# A nanobody against a bacterial N-acetyltransferase

The target is an N-acetyltransferase from the Bacteroidota/Chlorobiota group.

Target sequence: MNKLSRPIILHGEKVSLLPLEKSHFENLIALAKEKSIWQHYTIDGSDPEVLGQSLNSSLTDTLQYPFVIMLRETGTVIGSTRFLDIQPDHNKLEIGWTWLHPDYWHTKINTECKLMLLTFCFEELMVSRVQLKTDENNIRSRKAILKIGAQFEGLLRNDMIRHNGTKRNSAYFSIIDTEWHEVKEKLIALLS

Starting nanobody, numbered sequentially rather than by an antibody scheme: QVQLVESGGGSVQAGGSLRLSCAASGSISSFFVVGWFRQAPGKEREGVAALVPKVGETYYANSVKGRFTVSLDNAKNTVYLQMNSLKPEDTALYYCAALDEDSPNIGGLDGFDYWGQGTQVTVSA

Predicted structure:
């Protein structure tokens, strides 16, 4: 896991993942004004001060590694994703806080990001487990996680409070090292 | 075909400065990333700094933030690494490397397409 102390740049076919820097904040804040992005999140990221604090926190938190998602063709930032809950002693982490501007929903960009991130996790970091979680009620996110070959592990009841004050059950999923070969083949097939 | 040639290495006292140069035979703007790496004796090669020419963004390892600056001179087709406040632990063979715009690189910085031969930096206590 010491590779996380150095910049990580992943370069795919349509998008690249670059380390988040403060220079990206203005662009991300502008993209995030679309309120529909934040429906299932614990923060209202359409509020510039709220999102700015979350992005700033991610830069200093040793349990996180934030990325921007950049279109390869234009160099345009279109969203963000993160490594979260980085636990070197247990050889595991989470992929989450993934969001895209709605213009890029229903494209293969999220799938390509997952291939890039999971390949790095299992083949470079050599992790034993990657965790994914989402709001129980986020049916689109749950279907997307299952489609890539992650396994459902359960619901954590009253796990979080949404930014509108309601209680959230979280659906937890994982991919483990012995499954990575099959998951990688699924991801490659989904991008064909 | 693409050749990267480093220069500017040498010996310096701790607290001193050096500027490394990486000249490319092809256009640097055709690369997705140009990076600087280093390898100290008995250690693995590590990424130090990177520059994304299309957008002008720069990235640094935590150990060099605030001391090293990577920059691009398009007119000279050269990438520089300005190294200030040098420490004995910065002693290493320094490499320039580039990732082709057309090459997918899912393995992080260590999977670059083109590498220079390296230039030695030695920092005395």
């Amino acid at each position: 896991m010491n590779k996380l102390s150095r910049p990580i740049i992943l370069h795919g076919e349509k998008v690249s993942l670059l380390p988040l820097e403060k220079s990206h904040f203005e662009n991300l804040i502008a993209l995030a004004k679309e309120k529909s992005i934040w429906q299932h999140y614990t923060i209202d990221g359409s509020d510039p001060e709220v999102l700015g604090q979350s992005l700033n926190s991610s830069l200093t938190d040793t349990l996180q590694y934030p990325f921007v998602i950049m279109l390869r063709e234009t160099g345009t930032v279109i969203g963000s994703t993160r490594f979260l809950d980085i636990q070197p002693d247990h050889n595991k982490l989470e992929i989450g806080w993934t969001w895209l501007h709605p213009d890029y929903w229903h494209t293969k960009i999220n799938t390509e990001c997952k291939l890039m991130l999971l390949t790095f996790c299992f083949e470079e970091l050599m992790v034993s487990r990657v965790q994914l979680k989402t709001d129980e009620n986020n049916i689109r996110s749950r279907k997307a996680i299952l489609k890539i070959g992650a396994q459902f592990e359960g619901l954590l009841r009253n796990d979080m409070i949404r930014h509108n004050g309601t209680k959230r059950n979280s659906a937890y999923f994982s991919i483990i090292d012995t499954e990575w070969h099959e998951v990688k083949e699924k991801l490659i097939a989904l991008l064909s | 075909q693409v050749q990267l040639v480093e220069s500017g290495g040498g010996s310096v006292q701790a607290g001193g400065s050096l500027r490394l140069s990486c000249a490319a035979s092809g256009s640097i703007s055709s690369f997705f990333v140009v990076g600087w790496f280093r390898q100290a004796p008995g250690k693995e090669r590590e990424g130090v700094a990177a520059l994304v020419p299309k957008v002008g963004e720069t990235y640094y390892a935590n150990s060099v933030k605030g001391r090293f600056t990577v920059s691009l001179d398009n007119a000279k087709n050269t990438v520089y690494l300005q190294m200030n406040s040098l420490k004995p632990e910065d002693t290493a063979l320094y490499y320039c490397a580039a990732l082709d715009e057309d090459s997918p690189n899912i393995g992080g910085l260590d999977g670059f397409d083109y590498w220079g031969q390296g230039t030695q930096v030695t920092v005395s206590a």

Every structure and effect described here comes from comparing computed models of the complex, not from measurement.

## CDR2 and the base of CDR3

What does glutamate do in place of the nanobody's Tyr59? This CDR2 tyrosine rests against the target's Pro7, Ile9, Leu18, Pro19 and Glu21. The mutation is predicted to be deleterious, and the mutant has no reliably modelled binding position. Glutamate probably suits the site poorly because it removes a ring from a mostly nonpolar patch and brings negative charge toward Glu21.

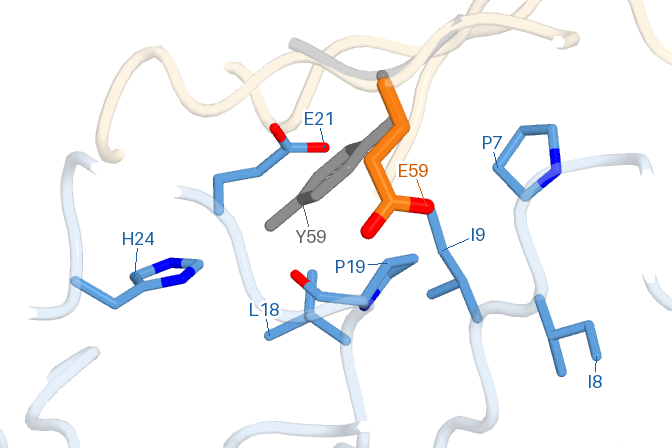
Glutamate in place of Tyr59, laid onto the parent's pose near target Pro7, Ile9, Leu18, Pro19 and Glu21, with the old side chain gray, the new one orange and target residues blue. In every panel, a dashed line is a polar contact in that particular model; the text goes by what most predictions agree on, which may be fewer bonds.

How about tyrosine in place of Asp100? This CDR3 aspartate only grazes the target's His11. The change is expected to hurt, and again the complex cannot be modelled with confidence. So faint a contact does not explain the result, though a bulky ring might disturb the loop's shape.

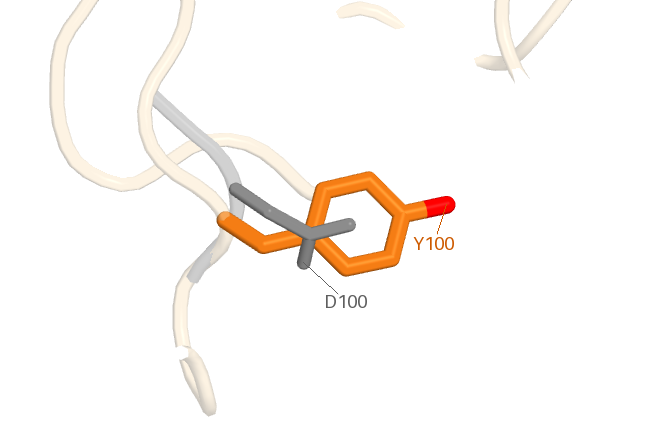
Tyrosine in place of Asp100, with no target residue close enough to draw.

What follows from proline in place of Glu101? The backbone of this nanobody residue hydrogen-bonds to the target's His11 and Arg72. The prediction is a deleterious effect, with no dependable pose. Proline lacks an amide hydrogen and restricts the backbone, either of which could upset those bonds.

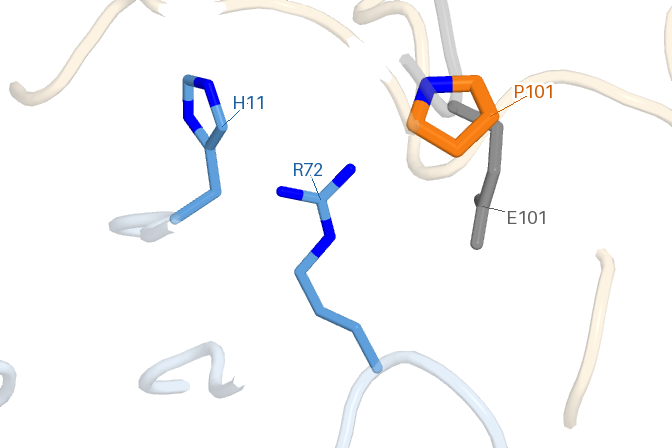
Proline in place of Glu101, with target His11 and Arg72.

What if methionine replaces Tyr59, glutamine replaces both Leu99 and Asp100, and arginine replaces Gly107? Tyr59 covers the target's Pro7 and Ile9 patch, Leu99 leans on target His11, Asp100 grazes it, and Gly107 skims target Phe120 and Glu124. Together these mutations are expected to hurt. The mutant's placement is uncertain and no single change can be blamed, although the Tyr59 ring is again missing. The starting design remains the parent sequence.

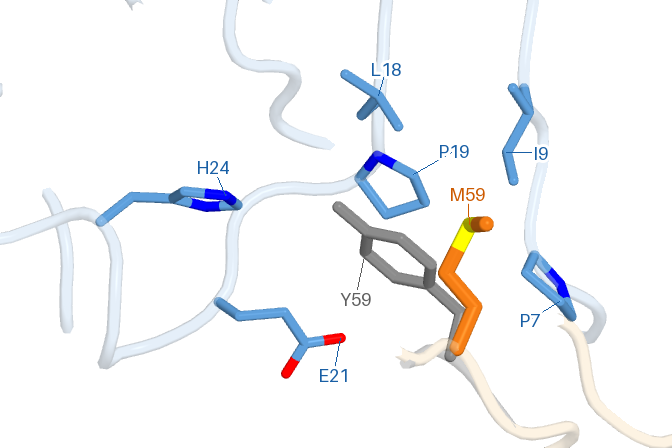
Methionine in place of Tyr59, laid onto the parent's pose near target Pro7, Ile9, Leu18, Pro19 and Glu21.

## The middle of CDR3

What does tyrosine do in place of Pro104? The proline makes only faint contact with the target's His11. This mutation is predicted to be strongly beneficial, and the mutant becomes the parent sequence. Tyr104 lies against the target's Gly12 and Glu13. Glycine leaves the backbone exposed, which probably gives the flat ring a surface to rest on, and losing proline may also relax CDR3.

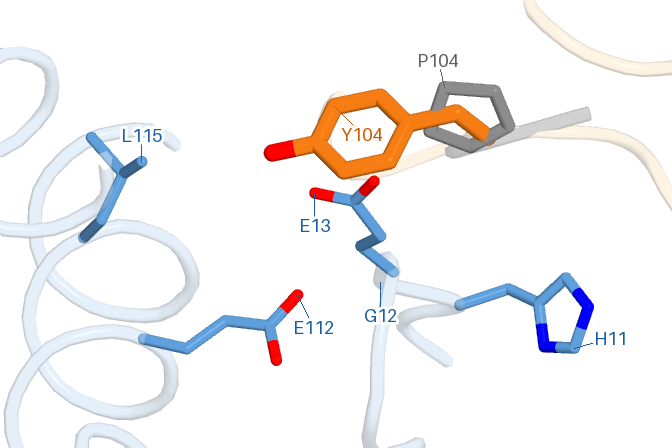
Tyrosine in place of Pro104, with target His11, Gly12, Glu13, Glu112 and Leu115.

How does the loop fare with serine in place of Asp100, Asn105 and Ile106, and asparagine in place of Asp102? Asp100 grazes target His11, Asn105 pairs with it backbone to backbone, and the Asp102 backbone bonds to target Arg72. Ile106 sits against Met116 and Thr119 of a target helix. The set is expected to help, and all four mutations are carried forward. Ser100 and Ser105 keep the His11 contacts, Ser106 keeps only Thr119, and Asn102 merely brushes Arg72. With no contact gained, the benefit is hard to explain or assign, though smaller side chains and less negative charge may let the loop settle.

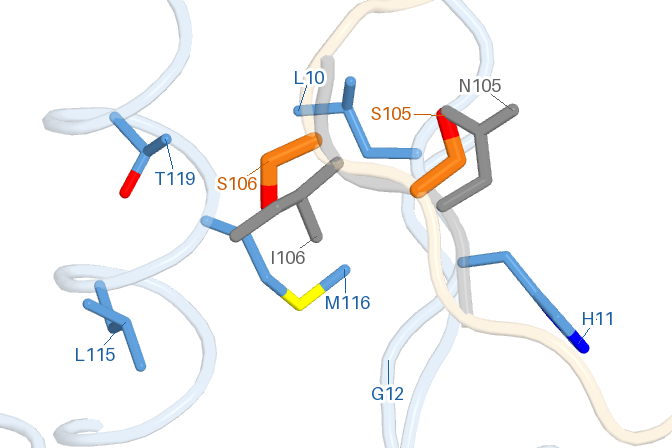
Serine in place of Ile106 and Asn105, with target His11, Gly12, Leu115, Met116 and Thr119.

What about glycine in place of Ser105 and phenylalanine in place of Ser106? Ser105 holds the backbone pairing with target His11, and Ser106 rests on target Thr119. The pair is predicted to be deleterious. Phe106 meets target Leu115 instead, and the nanobody's Ser103 gains a backbone bond to Arg72, but positions 101 and 105 both lose their bonds to His11. Added flexibility or added bulk may be pulling the loop out of register.

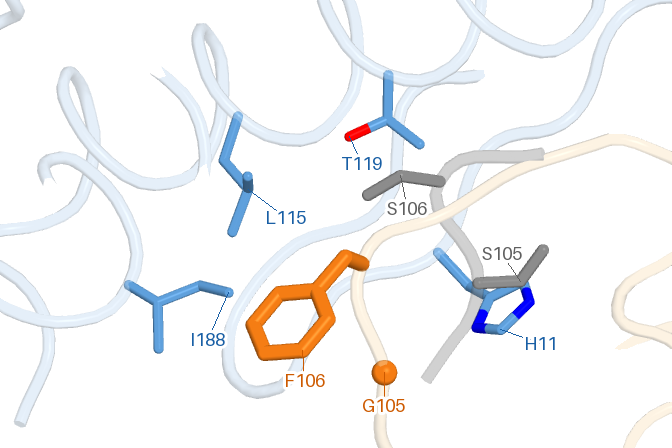
Phenylalanine in place of Ser106 and glycine in place of Ser105, with the parent laid onto the new pose near target His11, Leu115, Thr119 and Ile188.

## CDR1, CDR2 and the far side of CDR3

What happens with tyrosine in place of Phe32 and threonine in place of Gly108? Phe32, in CDR1, nestles against the target's Ile9, His11 and Ser16, while Gly108 skims its Ile9, Leu10 and Phe120. The mutations are expected to hurt badly. Tyr32 adds a hydrogen bond to Ser16 but leaves Ile9, which the nanobody's Val33 now contacts, and Thr108 presses on target Glu124. The nanobody's Glu101 loses its bond to His11, suggesting that one or both larger residues displace the loops.

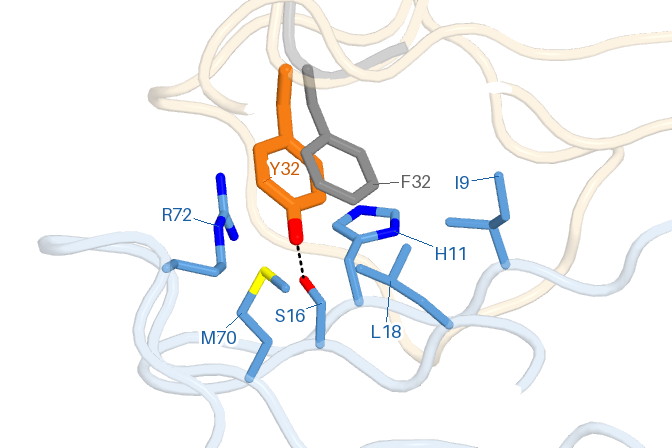
Tyrosine in place of Phe32, with target Ile9, His11, Ser16, Leu18, Met70 and Arg72.

What is the effect of glycine in place of Ser103 and aspartate in place of Gly111? Ser103 lightly touches the target's His11 and Arg72, and Gly111 has no lasting contact. The prediction is beneficial, so both join the parent sequence. Neither new residue makes a firm contact. However, the nanobody's Asn102 gains a backbone bond to Arg72, and its Asp110 no longer sits near the like charge of target Glu124. An adjustment of the loop seems likely, though either mutation could be responsible.

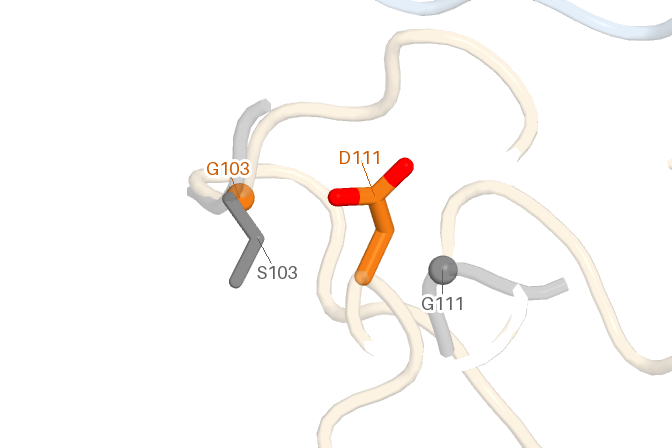
Glycine in place of Ser103 and aspartate in place of Gly111, with no target residue close enough to draw.

What about alanine in place of Val55? In the current parent, this CDR2 valine brushes the target's Leu18, Met70 and Gly75. The swap is expected to hurt. Alanine makes no lasting contact, which suggests that even light coverage of this nonpolar patch is useful.

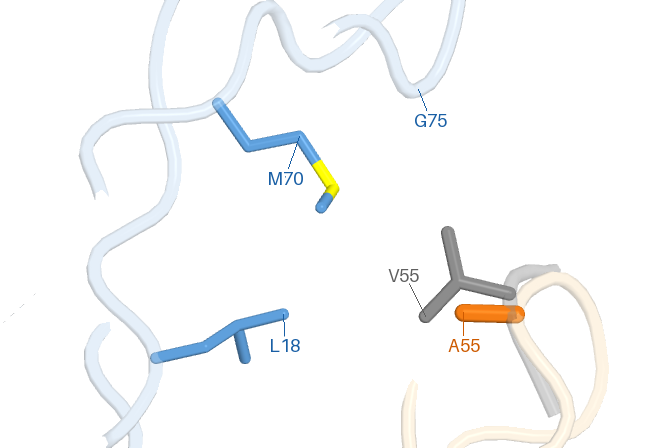
Alanine in place of Val55, with target Leu18, Met70 and Gly75.

How does valine fare in place of Gly107? The glycine lies in light contact with the target's Leu10, Phe120 and Glu124. The mutation is predicted to be strongly deleterious. Val107 presses on Glu124, the nanobody's Leu109 settles on target Pro7 and Ile9, and its Asp110 forms a salt bridge with target Lys3, but Asn102 loses its bond to Arg72. The loop may need glycine's small size or backbone freedom here, and the new contacts do not compensate.

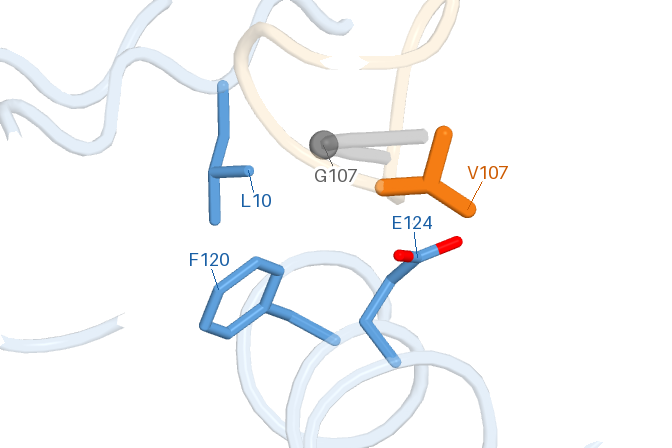
Valine in place of Gly107, with target Leu10, Phe120 and Glu124.

What does tyrosine do in place of Phe112? This CDR3 residue has no persistent contact with the target. The added hydroxyl is expected to help, and Tyr112 is carried forward. It does not reach the target either, so the contacts leave the gain unexplained.

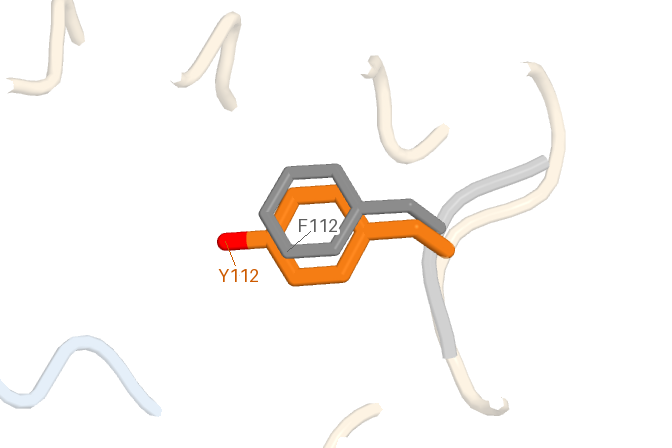
Tyrosine in place of Phe112, with no target residue close enough to draw.

With Tyr112 present, what does valine do in place of Gly107? The glycine still skims target Leu10, Phe120 and Glu124. Once more, a large deleterious effect is predicted. Valine only grazes target Ile9, Leu10 and Glu124, and while the nanobody's Val33 gains contact with Ile9, its framework Asn62 stops packing against target Ser5. The details differ between the two backgrounds, which points to a general problem with the loop's fit.

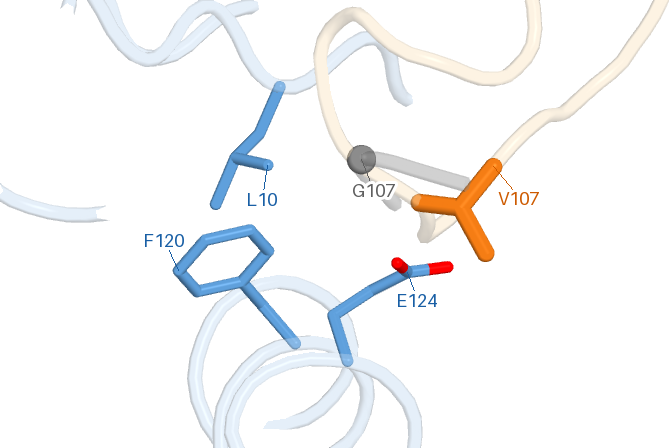
Valine in place of Gly107, shown with target Leu10, Phe120 and Glu124.

## CDR3 and the surrounding interface

What if leucine replaces Val33, glutamine replaces Glu57, histidine replaces Glu101 and lysine replaces Ser106? Val33 grazes target Ile9, and Glu57 grazes target Ser23 and His24. Glu101 bonds through its backbone to His11 and Arg72, and Ser106 rests on Thr119. The combination is expected to hurt. Leu33 packs against Ile9, Gln57 hydrogen-bonds to Ser23 and His24, and Lys106 forms a salt bridge with target Glu123, though close to target Lys184. However, the backbone bonds at 101 disappear, and the framework's Glu46 and Ala61 let go of target Arg6. These losses plausibly outweigh the gains.

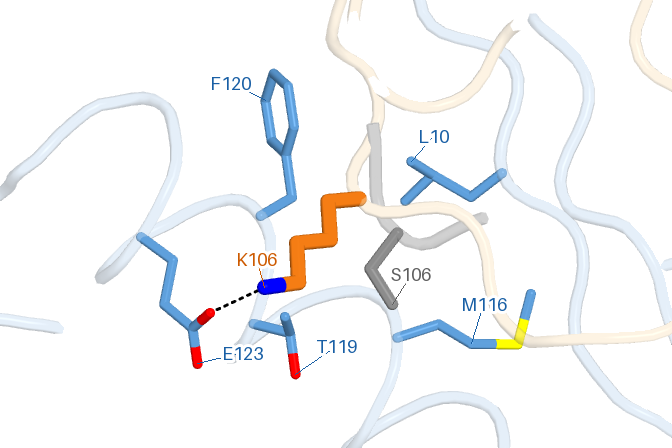
Lysine in place of Ser106, with target Leu10, Met116, Thr119, Phe120 and Glu123.

What comes of lysine in place of Glu101 together with valine in place of Gly107? The former bonds to target His11 and Arg72, and the latter skims Leu10, Phe120 and Glu124. This mutant is predicted to be strongly deleterious. Lys101 only grazes Arg72, Val107 only grazes His11, and the framework loses packing on target Ser5 and Arg6, along with the Arg6 salt bridge. Lysine may be repelled by Arg72, but valine alone could account for the outcome.

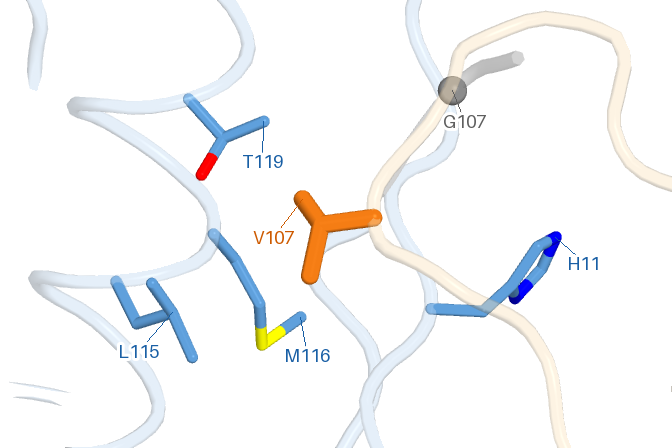
Valine in place of Gly107, with the parent laid onto the new pose near target His11, Leu115, Met116 and Thr119.

How about glutamate in place of Ser106? The serine sits against Thr119 on the target's helix. The mutation is expected to hurt considerably. Glu106 gains a backbone bond to Thr119 and a salt bridge with target Lys184, while the nanobody's Asn62 loses its packing on target Ser5. Since the phenylalanine and lysine mutants also fall behind, size may matter more than charge here.

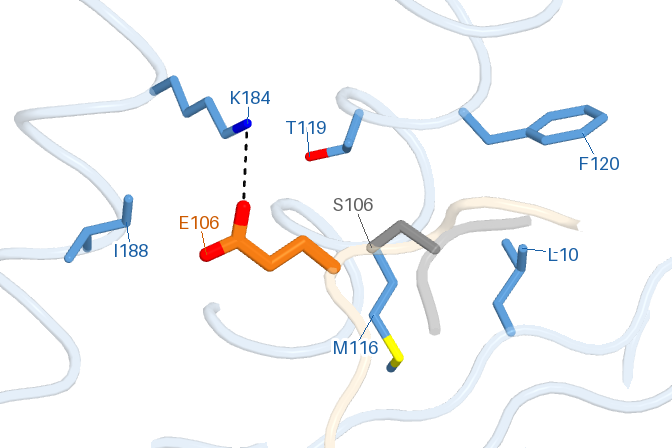
Glutamate in place of Ser106, with target Leu10, Met116, Thr119, Phe120, Lys184 and Ile188.

What happens with isoleucine in place of Phe32, glutamine in place of Tyr59, and tyrosine in place of both Ser105 and Gly108? Phe32 and Tyr59 both cover target Ile9 and nearby residues, while the backbones of Ser105 and Gly108 bond to target His11 and Glu124, respectively. The predicted effect is strongly deleterious, and the nanobody shifts on the target. Ile32 loses target Ser16, and Gln59 keeps only a hydrogen bond to target Glu21. Tyr105 retains the His11 pairing, and Tyr108 spreads across target Lys3, Arg6, Ile8, Phe120 and Glu124. Arg6 trades the framework's Glu46 for Asp110 of CDR3. Lost aromatic packing and new bulk could both contribute.

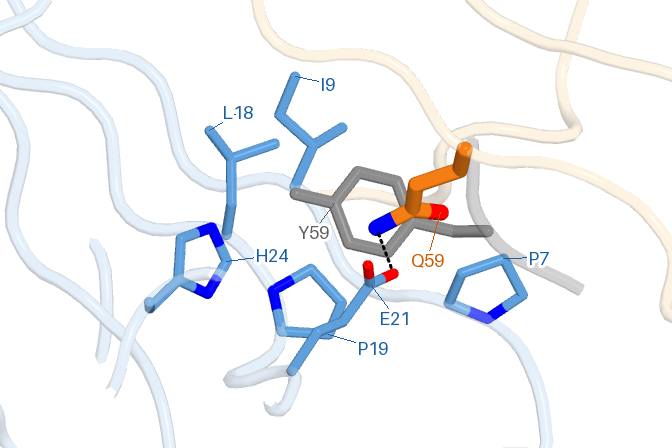
Glutamine in place of Tyr59, with target Pro7, Ile9, Leu18, Pro19, Glu21 and His24.

## The overall interface

The best design carries Ser100, Asn102, Gly103, Tyr104, Ser105, Ser106, Asp111 and Tyr112, all in CDR3. Its interface is confidently modelled, and it is predicted to be far better than the start.

Final sequence: QVQLVESGGGSVQAGGSLRLSCAASGSISSFFVVGWFRQAPGKEREGVAALVPKVGETYYANSVKGRFTVSLDNAKNTVYLQMNSLKPEDTALYYCAALSENGYSSGGLDDYDYWGQGTQVTVSA

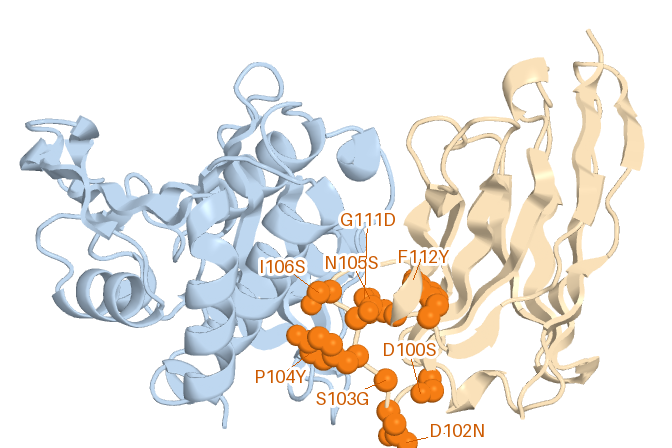
The final complex, with the target pale blue, the nanobody pale orange and side chains that differ from the start as orange spheres.

The predictions favor a binder that follows the target's stretch from Ser5 to Gly12. They favor aromatic rings at nanobody positions 32 and 59, both against target Ile9, and tyrosine at 104, against His11 and Gly12, the clearest single gain. Leu99 packs on His11, while the backbones of Glu101 and Ser105 bond to it. Glu101 and Lys54 hold target Arg72, and valine is preferred to alanine at 55. The framework takes part too, with Glu46 and Ala61 on target Arg6 and Asn62 on Ser5.

Where CDR3 meets the target's helix, the models favor small residues: serine at 106 and glycine at 107 and 108, although 108 is only ever changed alongside other positions. They argue against bulk there or at 100, negative charge at 59 and proline at 101. They also discourage pursuing new salt bridges or hydrogen bonds at the cost of the contacts with the target's Ser5, Arg6, His11 and Arg72.